# Nanobody design against a Vibrio cholerae OB-fold protein

A tryptophan on a helix stands out among the small and polar residues of this site on the target, a bacterial OB-fold domain-containing protein from Vibrio cholerae. The binder is a nanobody, and both chains are numbered sequentially. All structures and effects on binding described here are computed, not measured.

Target sequence: MSDDTPVTLTGFITSSLGGDLYRFADSTGDIIVEIESDKWFGVNVTPETKVTIWGEIEKEFRSTRIDVSMIRLAN

Starting nanobody: QVQLQESGGGLVQAGGSLRLSCTASGRTSNTQAMGWFRQAPGKDREFVAAIFWDSGSTDNAGSVKGRFTISRDNAKNTVYLQMNSLKPEDTAVYYCAATEAFNPRPESSYAYWGQGTQVTVSS

In silico complex, binder last:
């Protein structure tokens, strides 16, 4: 049974992994996030852009990722 | 800096195919994606398709889904737009562009643009 725990994180998208997957990093480490194309809402995000993501933890087999519902500039 | 050169536009009958090419020079490691936009007479420029440079994942506008395929050749530093089942509505100037942002849909994400190549689809 998947864990749908809501999370909010602030950090950086550091790379694209393909298939709507990205690496997200903050001071404590990194995690894989899934950001569907319509969730960006036109924000301009580079690896140097600090963002806040809102989503839910999703556990699949031996991996955990965040299913992102909203991403915004953090400034 | 990135310089982009498009080629492959032209006149084609409805139902036909064309392949556009865009060769990048001076490209830096900061490029996240390259894309194609188009502008028909009297209309705003609109997103057509993009490919993420590292992963090769693609994103296509709904209006061209299933008909257009974006691809790349890293050895030639070139991105292609294969356009099949062309319709008169596809008539436009097609622009290649490059972005450092992860969201390739808004044209405001793109800092580098080609000159455009005309595609005309006759009935």
């Amino acid at each position: 049974m998947s864990d749908d725990t809501p999370v909010t994180l602030t950090g950086f998208i550091t790379s694209s992994l393909g298939g709507d997957l990205y690496r997200f990093a903050d001071s404590t480490g990194d995690i894989i996030v899934e950001i569907e194309s319509d969730k960006w809402f036109g924000v301009n995000v580079t690896p140097e852009t600090k963002v806040t993501i809102w989503g839910e933890i999703e556990k699949e087999f031996r991996s955990t990722r965040i299913d992102v519902s909203m991403i915004r500039l953090a400034n | 800096q990135v310089q982009l050169q498009e080629s492959g536009g032209g006149l084609v009958q409805a139902g036909g195919s064309l392949r556009l090419s865009c060769t990048a020079s001076g490209r830096t490691s900061n490029t996240q994606a390259m894309g194609w936009f188009r502008q028909a007479p009297g209309k705003d420029r609109e997103f057509v398709a993009a490919i993420f440079w590292d992963s090769g994942s693609t994103d296509n506008a709904g209006s061209v889904k299933g008909r257009f395929t974006i691809s790349r050749d890293n050895a030639k530093n070139t991105v292609y737009l294969q356009m099949n089942s062309l319709k008169p509505e596809d008539t436009a100037v097609y622009y290649c562009a490059a972005t450092e942002a992860f969201n390739p849909r808004p044209e405001s994400s793109y800092a580098y643009w080609g000159q455009g190549t005309q595609v005309t689809v006759s009935s």

Besides Trp40, the target's site comprises the strand from Ile13 to Gly18, Tyr22, and loop residues Gly19, Asp20 and Val43 to Pro47. Mutations are always in the binder, and each mutant is built on and compared with the current lead, the best design so far. The starting nanobody fills that role first, although it cannot be placed reliably on the target.

1. Should Ala33 to Ile, Ser55 to Gly and Ser109 to Asn be introduced, recognition of the target is predicted to deteriorate. The mutations span all three CDRs, but neither parent nor mutant has a dependable pose, so contacts cannot explain the decline.

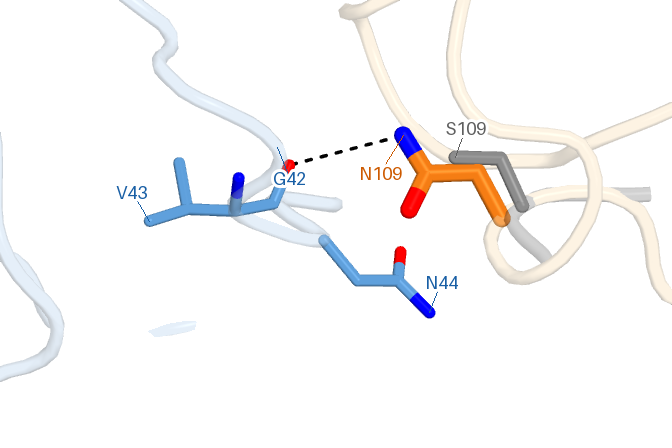
Ser109 to Asn near target Gly42, Val43 and Asn44, with the old side chain gray, the new one orange and target residues blue. Only one of the repeated predictions is pictured each time, with dashes for its possible hydrogen bonds; the text goes by what most predictions agree on, which may be fewer bonds.

2. Carrying Phe52 to Glu and Ala101 to Lys, the binder is expected to bind worse than the current lead. An aromatic residue in CDR2 and a small one in CDR3 both become charged. The placement remains uncertain, and the starting sequence is kept.

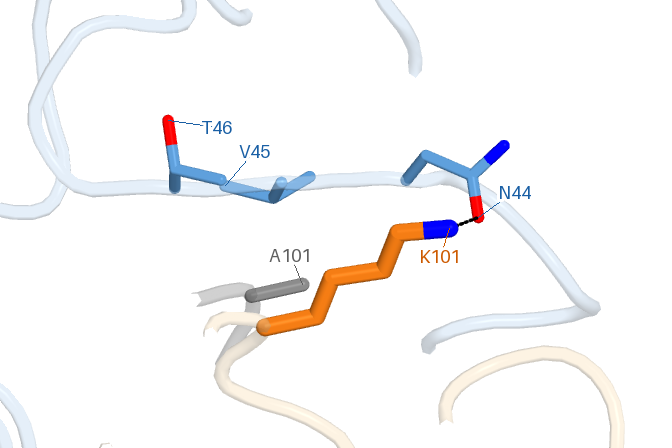
Ala101 to Lys near target Asn44, Val45 and Thr46.

3. For the mutant with Ala101 to Gly and Ser109 to Asn, predicted binding improves greatly. A credible pose emerges, in which Asn109 rests against target Asn44 and hydrogen bonds to the Val43 backbone. Gly101 only grazes target Asn44, Val45 and Thr46, but losing its methyl group may let CDR3 settle against this loop, with binder Phe102 reaching Trp40. Asn109 did not rescue the first mutant, which hints at a role for glycine, though neither mutation is tested alone. This becomes the current lead.

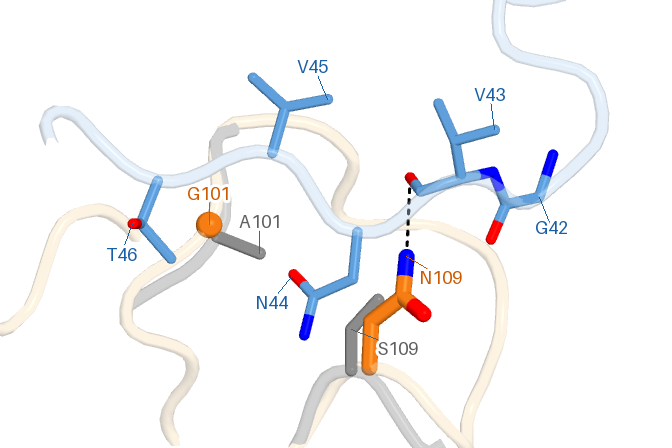
Ala101 to Gly and Ser109 to Asn with target Gly42 to Thr46.

4. Should Thr99 to Asn, Phe102 to Trp and Asn103 to Val be made, modelled recognition improves. Asn99 hydrogen bonds to target Asn44, which threonine only brushed. Trp102 keeps the phenylalanine's packing against target Ile13 to Ser16, Tyr22, Trp40 and Val45 to Pro47, along with its backbone pairing with Val45. It adds a hydrogen bond to the Ile13 backbone, something an indole NH can do and a phenyl ring cannot. Val103 still lies against Trp40, exchanging asparagine's bond to the Val43 backbone for one from its own backbone to Asn44.

Binder Asn109 makes the same exchange, Pro106 leaves target Gly42, and Ser55 gains a hydrogen bond to target Ser16 and contact with Leu17. The credit cannot be divided, and all three mutations are carried forward.

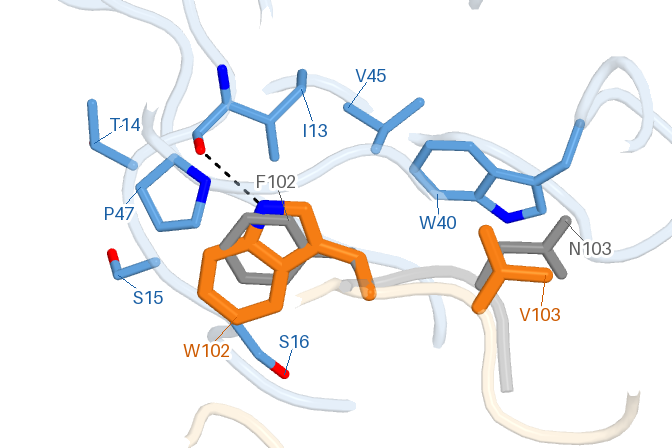
Phe102 to Trp and Asn103 to Val with target Ile13 to Ser16, Trp40, Val45 and Pro47.

5. Carrying Phe52 to Tyr and Ser57 to Asp, the binder is predicted to bind better than the current lead. Tyr52 preserves the ring's contact with target Ser16, and its hydroxyl allows a hydrogen bond to Tyr22. Ser57 hardly reached target Gly18 and Gly19, whereas Asp57 lies against the first and hydrogen bonds to the backbone of the second. Glycines leave the backbone accessible, which plausibly suits a carboxylate. Both mutations join the current lead.

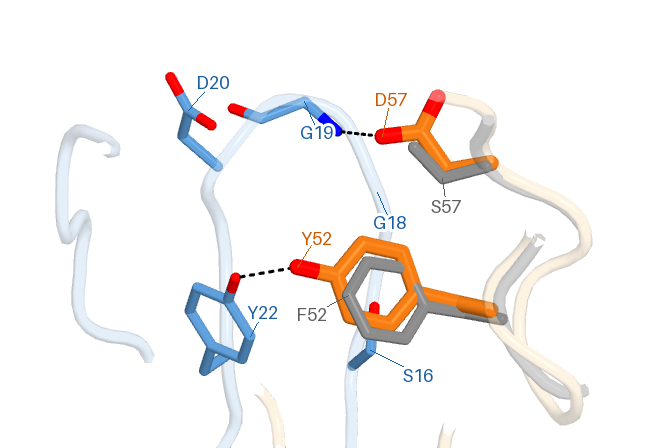
Ser57 to Asp and Phe52 to Tyr with target Ser16, Gly18, Gly19, Asp20 and Tyr22.

6. With Thr31 to Val and Arg105 to Lys, computed binding deteriorates sharply. Neither position touches the target consistently, before or after, yet binder Asp54 loses its hydrogen bond to the target Ser16 backbone. An indirect effect on loop shape is possible, but the contacts leave the size of the drop unexplained. The current lead stays.

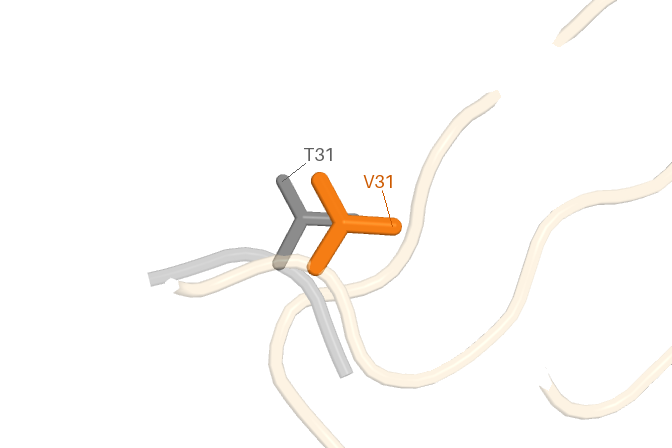
Thr31 to Val, with no target residue close enough to draw.

7. Should Asn99 to Ser and Trp102 to Phe be made, recognition is expected to deteriorate. The shorter serine gives up the hydrogen bond to target Asn44, and phenylalanine covers the same residues as tryptophan without bonding to Ile13. Binder Asp54 and Ser55 also lose their bonds to target Ser16. New CDR3 contacts with target Gly42 apparently do not compensate, and the mutant is dropped.

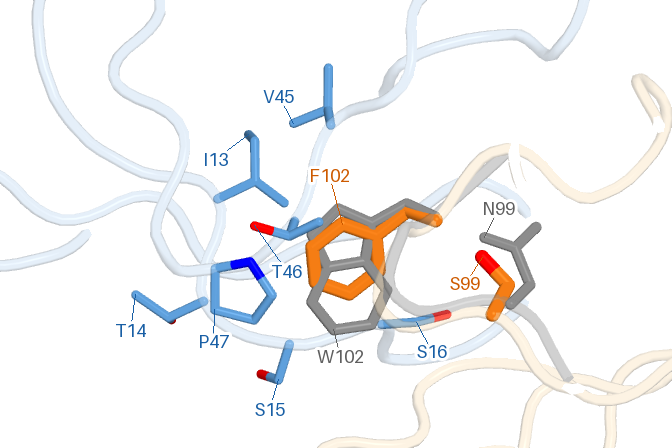
Trp102 to Phe and Asn99 to Ser with target Ile13 to Ser16 and Val45 to Pro47.

8. Carrying Asp54 to Thr and Glu100 to Ser, the binder is modelled as binding worse than the current lead. Asp54 sat against target Ser16 and bonded to its backbone, while Thr54 makes no lasting contact. Position 100 skims target Thr46 and Pro47 either way. The visible loss is thus at 54, although each mutation also removes a negative charge. Neither is kept.

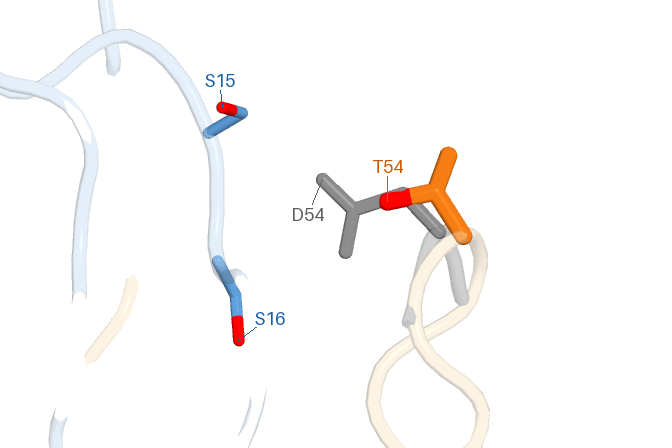
Asp54 to Thr beside target Ser15 and Ser16.

9. For the mutant with Glu100 to Lys and Val103 to Asn, predicted binding deteriorates greatly. Lys100 is as peripheral as the glutamate was. Asn103 stays on target Trp40 and regains the bond to the Val43 backbone, but no longer packs against Asn44. The charge reversal or the polar amide beside Trp40 may be responsible; the contacts do not settle it. The current lead is unchanged.

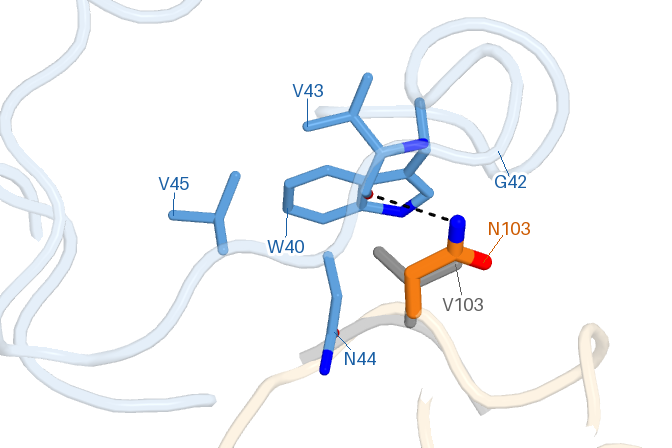
Val103 to Asn with target Trp40 and Gly42 to Val45.

10. Should Ser55 to Thr, Trp102 to Leu and Val103 to Pro be introduced, computed recognition falls steeply. No reliable pose remains, and the mutant is discarded. Leucine lacks the indole's broad face and NH, proline has no backbone NH to offer target Asn44, and threonine adds a methyl group near Ser16 and Leu17. Any of these could contribute.

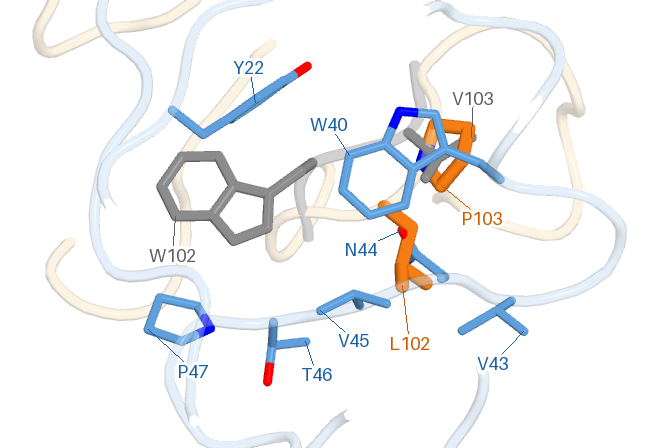
Trp102 to Leu and Val103 to Pro, laid onto the earlier design's pose, with target Tyr22, Trp40 and Val43 to Pro47.

11. Carrying Asp54 to Ser and Asp57 to Asn, the binder is expected to bind far worse than the current lead. Ser54 loses the backbone hydrogen bond to target Ser16 and only just reaches that residue. Asn57 reproduces aspartate's contacts with target Gly18 and Gly19. This points toward position 54, though the lost charge at 57 may also matter. Both aspartates stay.

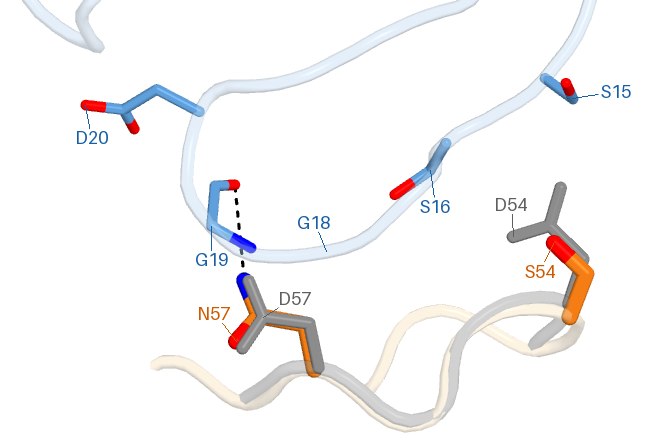
Asp57 to Asn and Asp54 to Ser with target Ser15, Ser16, Gly18, Gly19 and Asp20.

12. With Tyr52 to Val and Val103 to Thr, modelled binding deteriorates sharply. Val52 cannot bond to target Tyr22 and scarcely meets Ser16, while binder Asp54 and Ser55 lose their bonds to Ser16 too. The tyrosine ring may therefore help position CDR2. Thr103 adds hydrogen bonds to target Val43 and Asn44, but the pair is not retained.

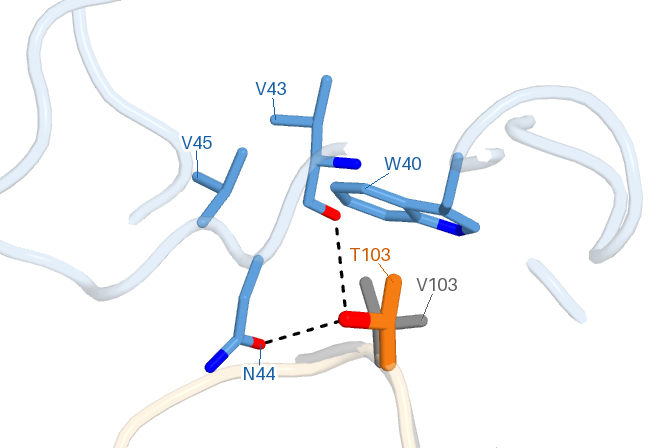
Val103 to Thr with target Trp40, Val43, Asn44 and Val45.

13. Should Asp57 to Ala, Trp102 to Tyr and Val103 to Leu be made, predicted recognition deteriorates greatly. Tyr102 loses target Thr14 but hydrogen bonds to the Ile13 and Ser15 backbones, and Leu103 extends its packing to Gly42 and Val43. In CDR2, however, Ala57 gives up the bond to target Gly19, and the bonds from Tyr52 to Tyr22 and from Asp54 to Ser16 disappear. Extra CDR3 contacts seem not to offset a loosened CDR2, and the current lead stands.

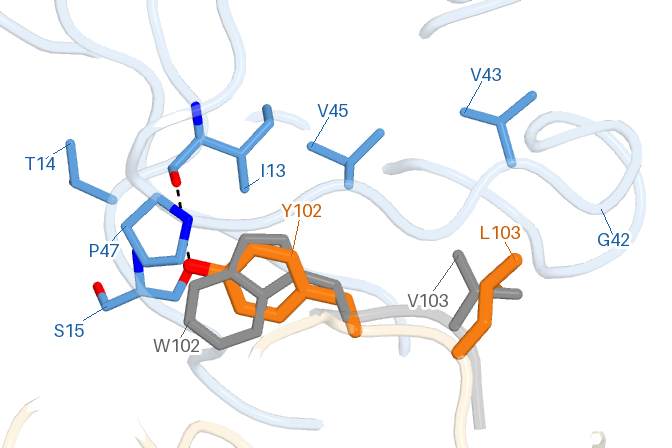
Trp102 to Tyr and Val103 to Leu with target Ile13 to Ser15, Gly42, Val43, Val45 and Pro47.

14. Carrying Asp54 to Asn and Asn99 to Thr, the binder is computed to bind far worse than the current lead. It can no longer be placed with confidence and is set aside. These modest substitutions affect hydrogen bonds to target Ser16 and Asn44, so they may weaken both sides of the interface together. Thr99 was compatible with a pose in mutant 3, which casts some suspicion on Asn54.

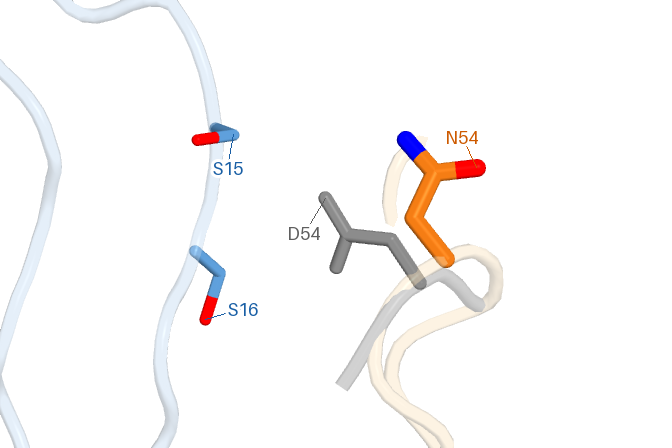
Asp54 to Asn beside target Ser15 and Ser16.

15. For the mutant with Tyr52 to His, Ser55 to Lys and Glu100 to Tyr, expected binding drops sharply. The pose becomes uncertain, so causes can only be inferred. Histidine may be too short to reach target Tyr22, lysine replaces a compact hydrogen-bonding partner of Ser16, and tyrosine adds bulk near Thr46 and Pro47. None is carried forward.

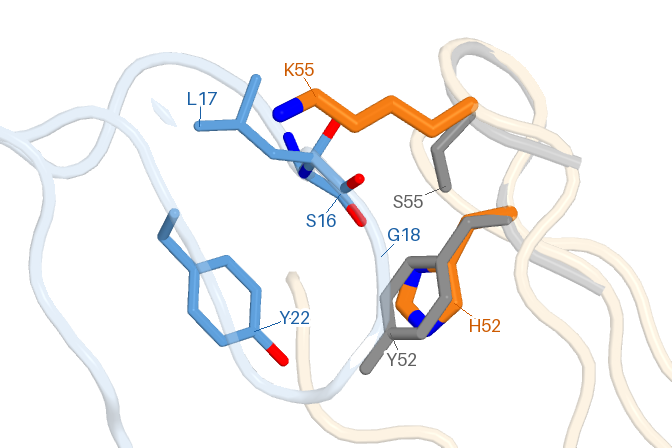
Ser55 to Lys and Tyr52 to His, laid onto the earlier design's pose, with target Ser16 to Gly18 and Tyr22.

16. Should Gln32 to Leu and Tyr52 to Met be made, modelled recognition deteriorates greatly. Gln32 had supplied CDR1's contact with target Pro47, and methionine has neither the ring nor the hydroxyl that Tyr52 presented to Ser16 and Tyr22. With no trustworthy pose, the effects cannot be separated. The current lead remains.

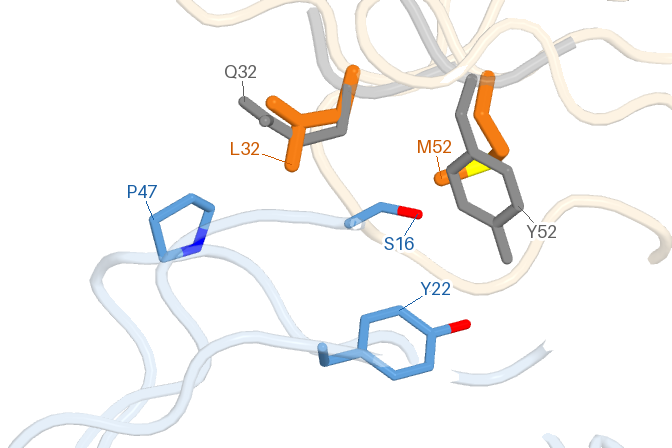
Tyr52 to Met and Gln32 to Leu with target Ser16, Tyr22 and Pro47.

17. Carrying Tyr52 to Leu and Val103 to Gly, the binder is predicted to bind far worse than the current lead. It finds no convincing placement and is dropped. Leucine cannot hydrogen bond to target Tyr22, while glycine removes the side chain that lay against Trp40 and may make CDR3 too flexible.

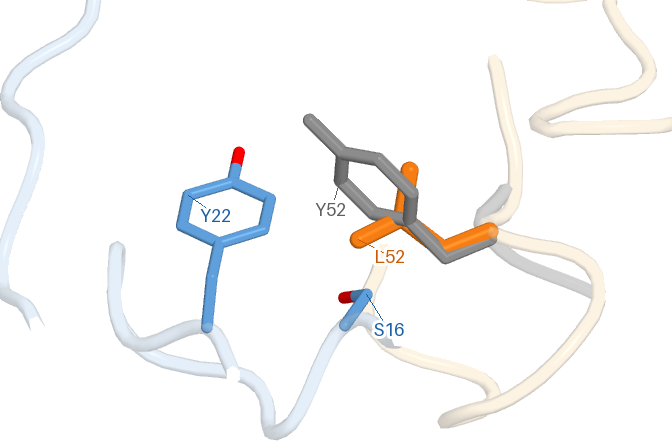
Tyr52 to Leu, laid onto the earlier design's pose, with target Ser16 and Tyr22.

18. With Gly101 to Leu and Val103 to Lys, computed binding deteriorates greatly. The pose is again unreliable, and neither mutation is kept. Leucine may crowd the target's Asn44 to Thr46 stretch, consistent with a pose appearing only when position 101 is glycine. Lysine puts a long, charged side chain where compact valine met Trp40.

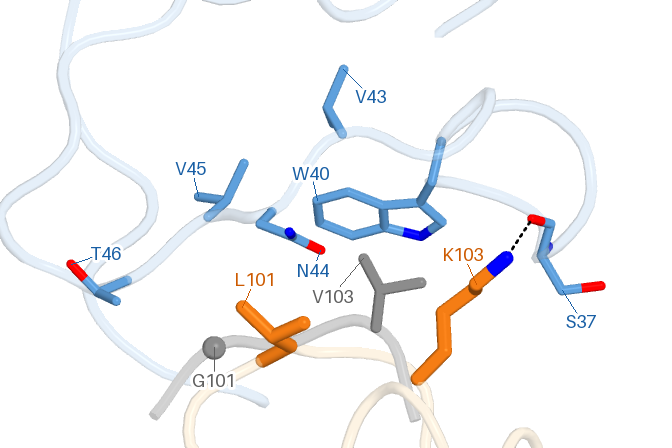
Val103 to Lys and Gly101 to Leu with target Ser37, Trp40 and Val43 to Thr46.

The best design overall is mutant 5, which has a confidently modelled interface and is predicted to bind far better than the start. It carries Phe52 to Tyr, Ser57 to Asp, Thr99 to Asn, Ala101 to Gly, Phe102 to Trp, Asn103 to Val and Ser109 to Asn.

Final nanobody: QVQLQESGGGLVQAGGSLRLSCTASGRTSNTQAMGWFRQAPGKDREFVAAIYWDSGDTDNAGSVKGRFTISRDNAKNTVYLQMNSLKPEDTAVYYCAANEGWVPRPESNYAYWGQGTQVTVSS

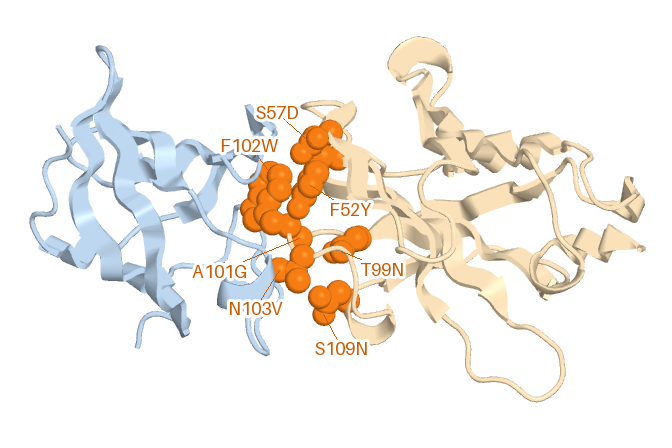
The whole final complex, with the target pale blue, the binder pale orange and side chains that differ from the start as orange spheres.

For this target, the predictions favor a large aromatic residue at binder position 102, preferably tryptophan, lying between the Ile13 to Ser16 strand and the Val45 to Pro47 loop and touching Tyr22 and Trp40. Around it they favor glycine at 101, compact nonpolar valine at 103 against Trp40, and asparagines at 99 and 109 around target Asn44. Binder Gln32 covers target Pro47.

In CDR2 they favor polar groups matched to the target's strand and loop: Tyr52 for Tyr22, Asp54 and Ser55 for Ser16, and Asp57 for the Gly19 backbone. They disfavor bulk at 101, non-aromatic residues at 52, replacement of Asp54, and extra CDR3 contacts gained while CDR2 loses its hydrogen bonds. Because every mutant combines mutations, these preferences for individual positions remain inferences.